# Antibody mutations against a Microbacterium glyoxalase-like domain protein

The surface covered on this Microbacterium glyoxalase-like domain protein comprised a tyrosine-bearing loop, neighbouring strands and acidic helix residues. All structures and binding outcomes here were computed, and none was measured.

Target: MASLVTALDHLQLSVARLDEAVAWYTDVLGFRLLTNYGAYAMLRLEPGLDVMLWEAVDHTPVQVAVDGETKPIFFLKTESFDQLAARLEQEQVRVAGIEDLGFARFLKFYDPSDNFLGAIEFAQDPSAA

Starting Fv: VH: EVQLQQSGAELVKAGASVKLSCPASGLTYTDNVSHWVKQRPEQGLEWIGRILMSTGNTKFDPKFQGKATITADTSSNTAYLQLSSLTSEDTAVYYCARALPPDYEYWGQGTTLTVSS VL: DIQMTQSSSSFSVSLGDRVTITCKATEDIKENLAWYQQKPGSAPRLLISGASTLQTGVPSRFSGSGSGKDYTLSITSLQTEDVATYYCQQQLRSPWTFGGGTKLEIK

Modelled complex:
Amino acid sequence: MASLVTALDHLQLSVARLDEAVAWYTDVLGFRLLTNYGAYAMLRLEPGLDVMLWEAVDHTPVQVAVDGETKPIFFLKTESFDQLAARLEQEQVRVAGIEDLGFARFLKFYDPSDNFLGAIEFAQDPSAA
Amino acid sequence: EVQLQQSGAELVKAGASVKLSCPASGLTYTDNVSHWVKQRPEQGLEWIGRILMSTGNTKFDPKFQGKATITADTSSNTAYLQLSSLTSEDTAVYYCARALPPDYEYWGQGTTLTVSS
Amino acid sequence: DIQMTQSSSSFSVSLGDRVTITCKATEDIKENLAWYQQKPGSAPRLLISGASTLQTGVPSRFSGSGSGKDYTLSITSLQTEDVATYYCQQQLRSPWTFGGGTKLEIK
């Protein structure tokens, strides 16, 4: 059966200052700039995630609202959780929390435009048993 | 095919103003960015500014603030560059470009502006 | 403002040469760099964005590399149509400043 939708092509976020956001996403999170169009830019995290950042004067930070709780809009996978956490601290990134649930560790933080993001590191491969 | 056909050459007296146009053909949506670039004779390229066609939001090189005005007409898909208080330093070729996915940029052929005393 | 320097204003080259053009920024531009080609009487053409991303329709003999403040454009087998002036441009922060250009001339 052929699906009518075949892949997630890209995500879009607005940011308050594009220059700051592109520099931050590339330097702190390791995205690669594909193209800066001037009012928006396309970035890539290998493998398989493209993010378009739009500069917006009326930027409103995004998050997932669930019955009075706020949650990150997406989670980025990491294999270097401690290094990422240390880098976020070094860059004075606002961190909402760190959780260790055994099967995975979660790091919740904000980008420079207060968009709510997460990172996840899964525990060692449990299928080795 | 997207094509940018810039307005024709201009000969204008110092102190006057001029408005250069850059209509796009083969392009029907406006979520793209128009850039303007100056090139004086025998010299390099100089970024003037840009406009997001759909919203009219602009940014300029500070040295063109007050000299250049960039506007857009979404119904004709045309970007404009207005230069005021012209001097001999404004004598140049002015290029427009459109930046959009998936093809990064399309460029116009350039408009030659000559400012006479 | 971030300034861009291309140390060589011109090169004398022969067909088939491997040519390397350099570009230096006054601060770390984090690979936010574009390379343009301009032939006499024509508009610039974007070759490379993001320091290393080759644009559609640009021959594979062109490549870009670099990080921090130092970037290069390479042509691995110069063709007649590659004789032009090449400009770098930083796109990290407004204003998007160009380098002074490097002209390739056939000797």
């Amino acid at each position: 059966m052929a699906s009518l939708v075949t892949a997630l092509d890209h995500l879009q976020l607005s940011v308050a200052r594009l220059d700051e956001a592109v520099a931050w996403y590339t330097d702190v999170l390791g995205f690669r700039l594909l193209t800066n169009y001037g009012a928006y830019a396309m970035l890539r995290l290998e493998p398989g995630l493209d993010v378009m950042l739009w500069e917006a004067v009326d930027h409103t930070p995004v998050q997932v609202a669930v019955d009075g709780e706020t949650k990150p809009i997406f989670f980025l996978k990491t294999e270097s959780f401690d290094q990422l956490a240390a880098r976020l601290e070094q860059e004075q990134v606002r961190v909402a929390g760190i959780e260790d649930l055994g099967f995975a560790r979660f790091l919740k933080f904000y980008d420079p435009s207060d968009n709510f993001l997460g990172a996840i590191e899964f525990a060692q491969d449990p299928s080795a048993a | 095919e997207v094509q940018l056909q810039q307005s024709g050459a201009e000969l204008v007296k110092a102190g006057a103003s001029v408005k250069l146009s850059c209509p796009a053909s083969g392009l029907t949506y406006t979520d793209n960015v128009s850039h303007w670039v100056k090139q004086r004779p025998e010299q390099g390229l100089e970024w003037i500014g840009r406009i997001l066609m759909s919203t009219g939001n602009t940014k300029f090189d500070p040295k063109f603030q007050g000299k250049a005005t960039i506007t857009a007409d979404t119904s004709s898909n045309t970007a404009y560059l207005q230069l005021s208080s012209l001097t001999s330093e404004d004598t140049a070729v002015y290029y427009c470009a459109r930046a959009l996915p998936p093809d990064y940029e399309y460029w116009g052929q350039g408009t030659t502006l000559t400012v006479s005393s | 403002d971030i300034q861009m320097t291309q140390s060589s204003s011109s090169f004398s080259v022969s067909l088939g040469d491997r040519v390397t053009i350099t570009c230096k920024a006054t601060e770390d531009i984090k690979e936010n760099l574009a390379w343009y080609q301009q032939k006499p009487g024509s508009a610039p053409r974007l070759l490379i964005s993001g320091a290393s991303t080759l644009q559609t329709g640009v021959p594979s003999r062109f490549s870009g590399s670099g990080s921090g403040k130092d970037y290069t454009l390479s042509i691995t087998s110069l063709q007649t149509e590659d004789v032009a002036t090449y400009y770098c441009q930083q796109q990290l922060r407004s204003p998007w400043t160009f380098g002074g250009g490097t002209k390739l001339e056939i000797k």

Antibody residues carry HC (heavy chain) or LC (light chain), numbered sequentially along each; unprefixed residues are the target's. Each candidate was built on and compared with the working design, the best so far.

## LC K30R and LC S94I

LC K30R with LC S94I came out behind in the prediction. In CDR-L1, arginine kept lysine's salt bridge to D27 but lost its packing against A23 and D27. The CDR-L3 isoleucine only grazed D19, and HC D31 lost hold of Y40 and W54.

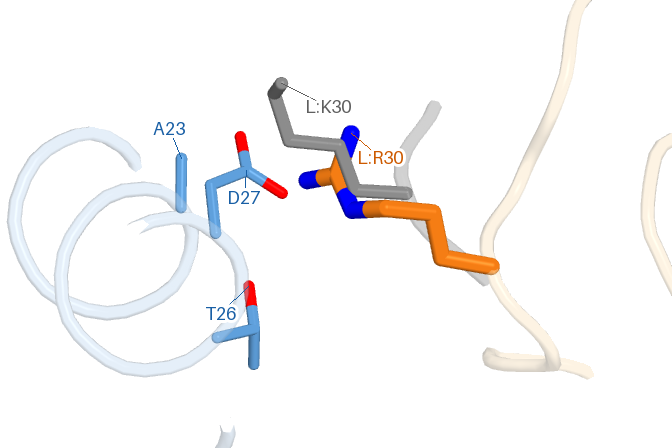
LC K30R beside A23, T26 and D27, with the old side chain gray, the new orange and target residues blue. Here and below, any dashes link polar atoms that lie close in one sampled model; the discussion ignores those that don't recur across predictions.

## HC V33W and HC R50W

Combining HC V33W and HC R50W was predicted to destabilize the complex severely. The CDR-H1 valine had rested against Y37 and Y40, while the CDR-H2 arginine hydrogen-bonded to the G38 backbone and paired with E55. No reliable pose emerged, perhaps because the tryptophans crowded the loop.

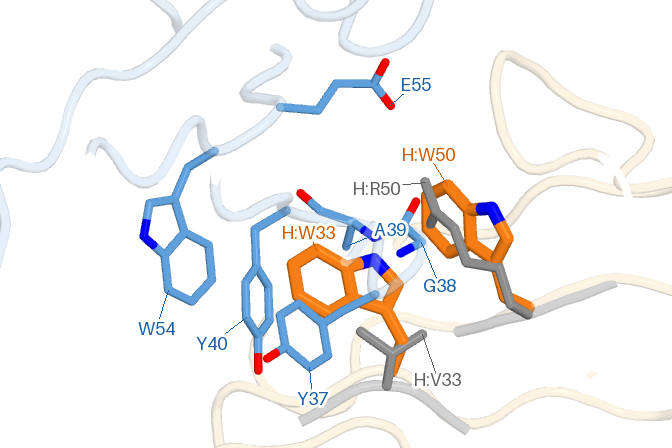
HC V33W and HC R50W overlaid on the earlier pose, near Y37–Y40, W54 and E55.

## HC V33N and LC E31Q

HC V33N plus LC E31Q fell far behind in the prediction, leaving placement uncertain. LC E31 had only brushed L33, so putting a polar amide against the tyrosines seems the likelier cause, though neither mutation was isolated.

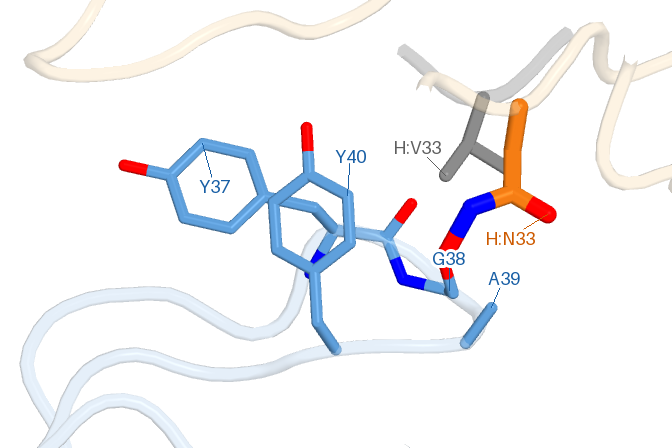
HC V33N beside Y37, G38, A39 and Y40.

## LC W96Y

Alone, LC W96Y was predicted to destabilize the complex greatly. The CDR-L3 tryptophan had covered N36, Y37 and G38. The smaller ring may have supported that stretch poorly here, but there was no dependable pose to inspect.

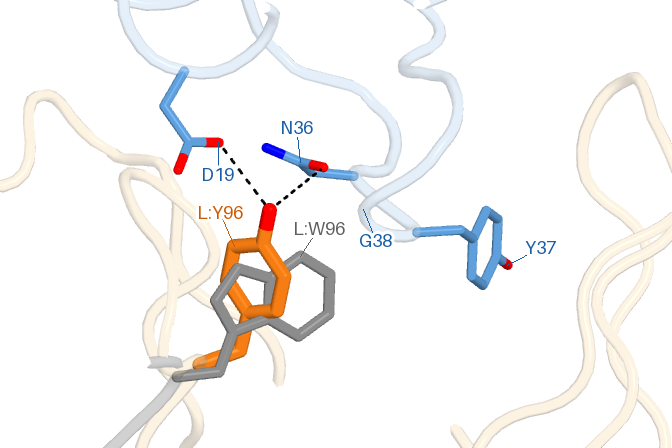
LC W96Y near D19, N36, Y37 and G38.

## HC V33L and HC R50W

The prediction put HC V33L with HC R50W behind. Leucine spread across Y37–Y40, and tryptophan still lay against G38 and A39, but arginine's hydrogen bond and salt bridge vanished. HC H35 also lost its bond to the Y37 backbone. Extra packing apparently could not replace these polar contacts.

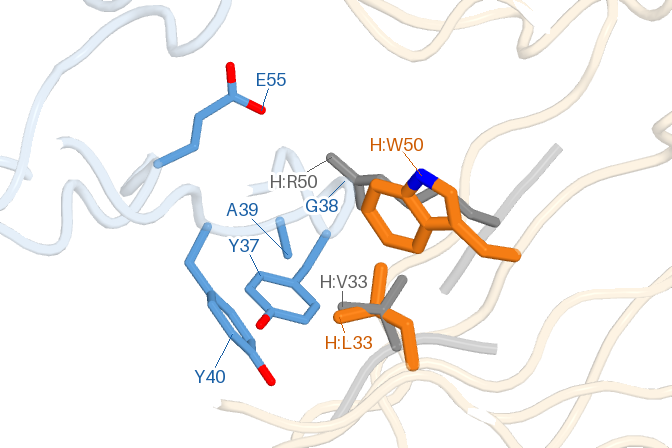
HC V33L and HC R50W beside Y37–Y40 and E55.

## HC N32T

HC N32T left predicted stability about level and was not kept. Both side chains merely skimmed Y40, suggesting this CDR-H1 position contributed little.

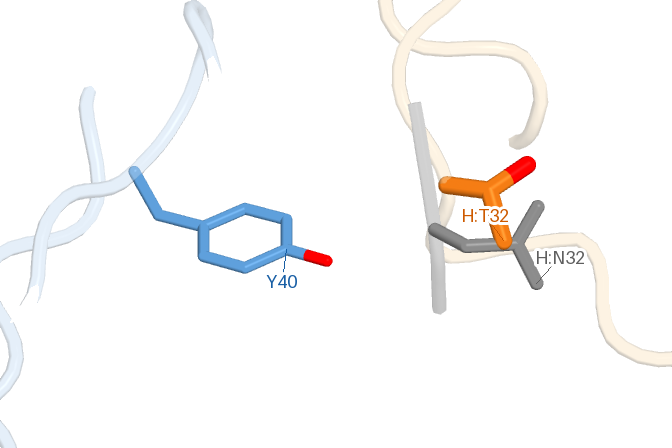
HC N32T beside Y40.

## HC L52V

HC L52V was predicted to destabilize the complex. Leucine in CDR-H2 had reached A39 and W54, whereas the shorter valine scarcely met A39. HC A99 gained a backbone bond to Y40, but HC D31 lost its Y40 and W54 contacts. Hydrophobic reach probably mattered.

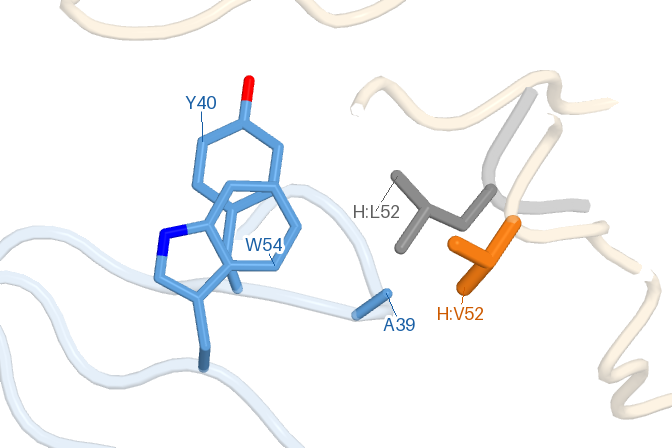
HC L52V near A39, Y40 and W54.

## HC L52D, HC P101L and LC G50L

Together, HC L52D, HC P101L and LC G50L came out far behind, without a credible predicted pose. They put charge at a hydrophobic contact, replaced the CDR-H3 proline against Y40 and M52, and added bulk near L33 and L34. Any could have been responsible.

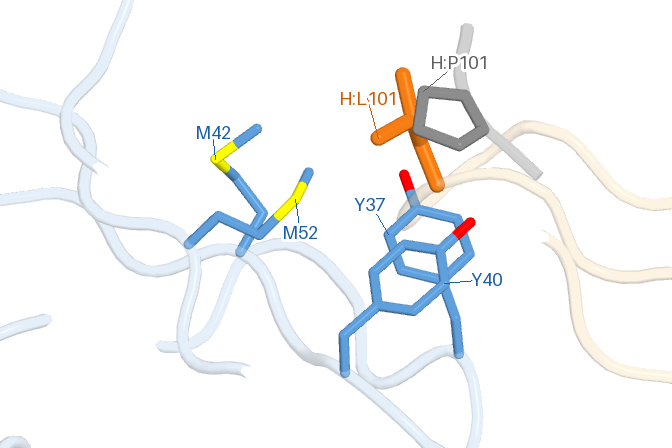
HC P101L overlaid on the earlier pose, near Y37, Y40, M42 and M52.

## HC L100G and LC W96Y

Pairing HC L100G with LC W96Y was predicted to stabilize the complex, and this became the working design. Tyrosine gave up tryptophan's Y37 contact but hydrogen-bonded to N36, as did the LC L92 backbone. HC K59 gained a salt bridge to D19, while LC S49 lost its bonds to L34 and T35.

Glycine, like leucine, hardly contacted Y37 or Y40, yet it reversed the outcome of LC W96Y alone. Added room or flexibility in CDR-H3 may have let the interface resettle.

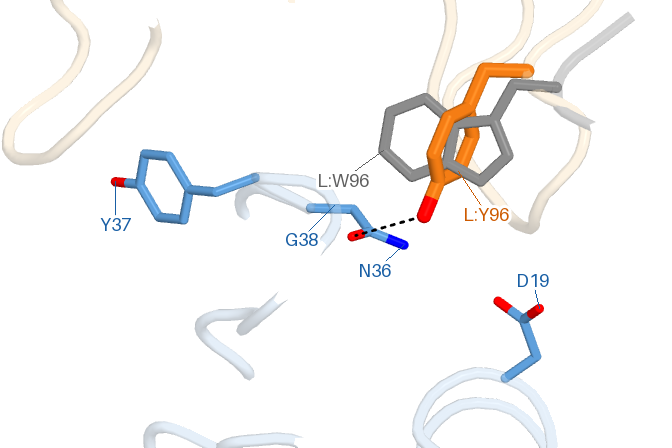
LC W96Y near D19, N36, Y37 and G38.

## HC D31N, HC R50Q and LC Y96T

A large predicted destabilization followed HC D31N, HC R50Q and LC Y96T. Asparagine preserved aspartate's Y40 and W54 contacts, making the other mutations likelier causes. Glutamine bonded to the backbone of Y37 instead of G38 and lost the E55 salt bridge. Threonine no longer reached N36 or G38.

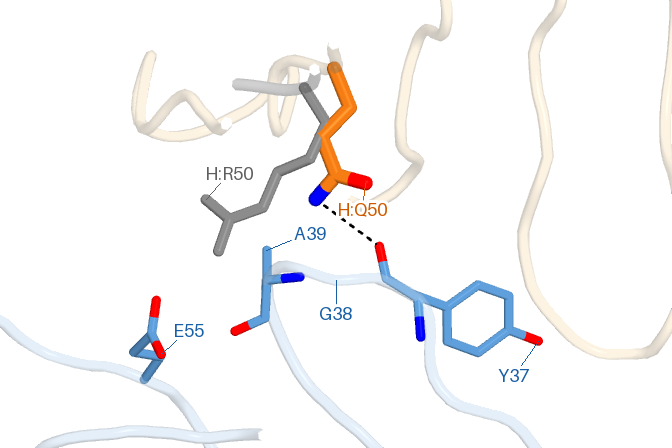
HC R50Q near Y37, G38, A39 and E55.

## HC H35R, HC P101A and LC N32Q

The candidate carrying HC H35R, HC P101A and LC N32Q landed far behind in the prediction. The mutations altered, respectively, a hydrogen bond to the Y37 backbone, packing against Y37 and Y40, and contact with L33. With the pose unresolved, their effects could not be separated.

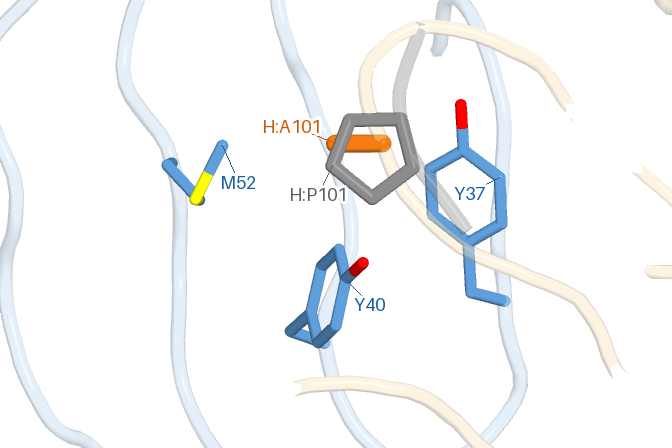
HC P101A near Y37, Y40 and M52.

## HC R50K

HC R50K was predicted to destabilize the complex sharply and yielded no trustworthy pose. Lysine retained the charge, so arginine's longer reach and branched guanidinium group were probably needed to engage G38 and E55 together.

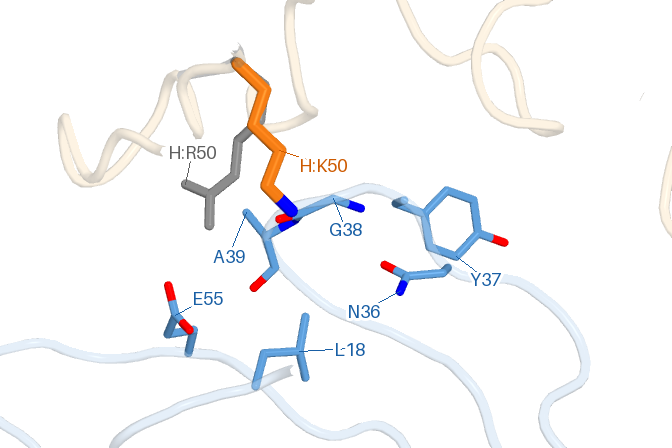
HC R50K overlaid on the earlier pose, near N36–A39 and E55.

## HC A99L

HC A99L came out ahead in the prediction and was carried forward. Alanine in CDR-H3 had by then only brushed the tyrosines, whereas leucine pressed against Y37, plausibly filling spare space beside the ring. HC V33 gained contact with A39, and the LC Q91 backbone regained its bond to N36.

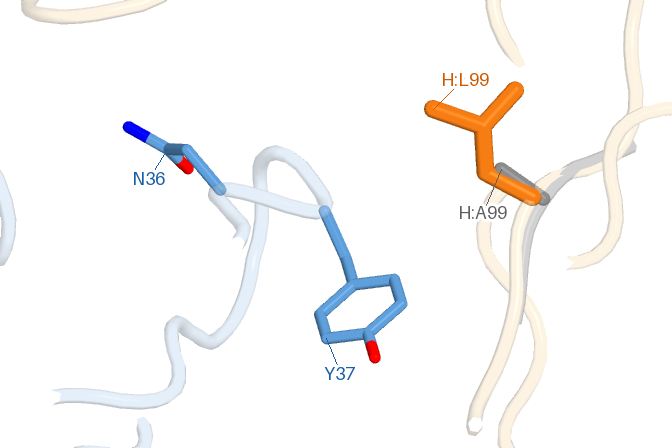
HC A99L beside N36 and Y37.

## HC N32H, HC P101F and LC Q91K

HC N32H, HC P101F and LC Q91K were together predicted to stabilize the complex, and all joined the working design. Phenylalanine extended proline's Y37 and Y40 packing to M42 and M52, and its backbone hydrogen-bonded to Y40. Histidine made no lasting contact, and lysine kept the backbone bond to N36. An aromatic ring suits tyrosines and methionines, making phenylalanine the likeliest contributor, though it was never tested alone.

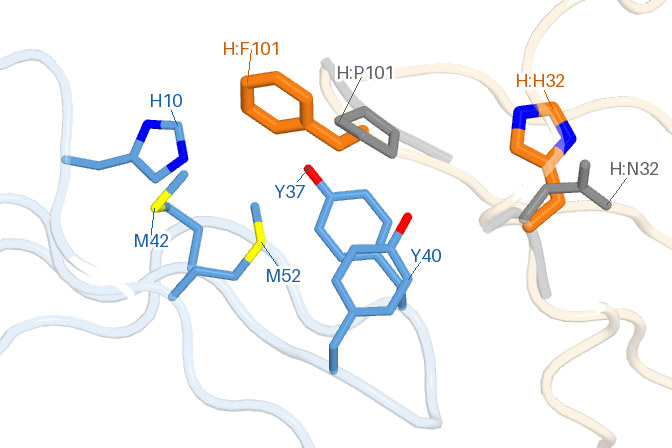
HC P101F and HC N32H near H10, Y37, Y40, M42 and M52.

## HC V33L

On its own, HC V33L dropped far behind in the prediction. Leucine touched the same Y37–Y40 stretch as valine, but HC L99 lost Y37 and LC K91 lost N36. New contacts from HC F101 to H10 and LC Y96 to N36 did not compensate. The extra bulk may have shifted the fit.

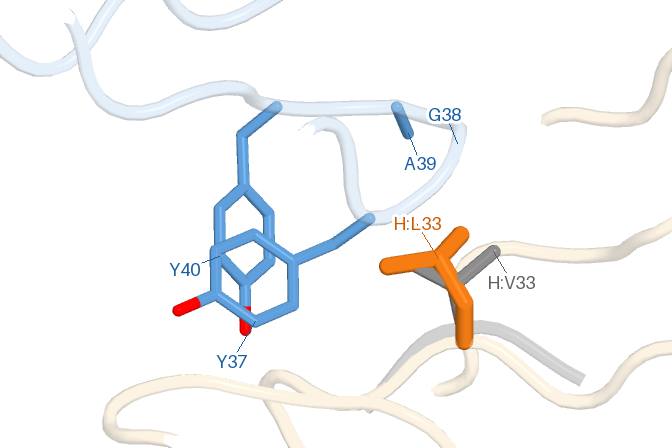
HC V33L beside Y37, G38, A39 and Y40.

## What the predictions favor

The best design carried HC N32H, HC A99L, HC L100G, HC P101F, LC Q91K and LC W96Y. It came out far ahead of the start, with a confidently predicted interface.

Final Fv: VH: EVQLQQSGAELVKAGASVKLSCPASGLTYTDHVSHWVKQRPEQGLEWIGRILMSTGNTKFDPKFQGKATITADTSSNTAYLQLSSLTSEDTAVYYCARLGFPDYEYWGQGTTLTVSS VL: DIQMTQSSSSFSVSLGDRVTITCKATEDIKENLAWYQQKPGSAPRLLISGASTLQTGVPSRFSGSGSGKDYTLSITSLQTEDVATYYCQQKLRSPYTFGGGTKLEIK

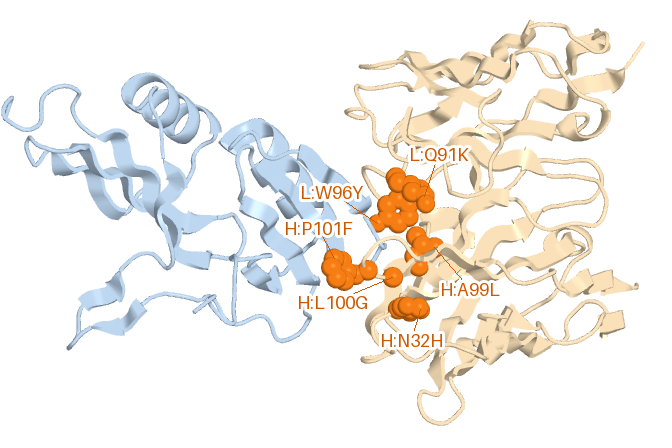
The final complex, with target pale blue, binder pale orange and mutated side chains as orange spheres.

The predictions favor enclosing N36–Y40 with closely fitted side chains: compact valine at HC 33, leucine at HC 99 against Y37, and leucine at HC 52 reaching W54. Phenylalanine at HC 101 appears to suit the tyrosine and methionine patch. Polar anchoring came from HC R50 to G38 and E55, HC H35 to Y37, and the CDR-L3 backbone to N36, with HC K59 and LC K30 meeting D19 and D27.

They argue against enlarging HC V33 or making it polar, shortening HC L52, or replacing HC R50, even with lysine. LC 96 seems to need an aromatic ring, with tyrosine favored only alongside HC G100.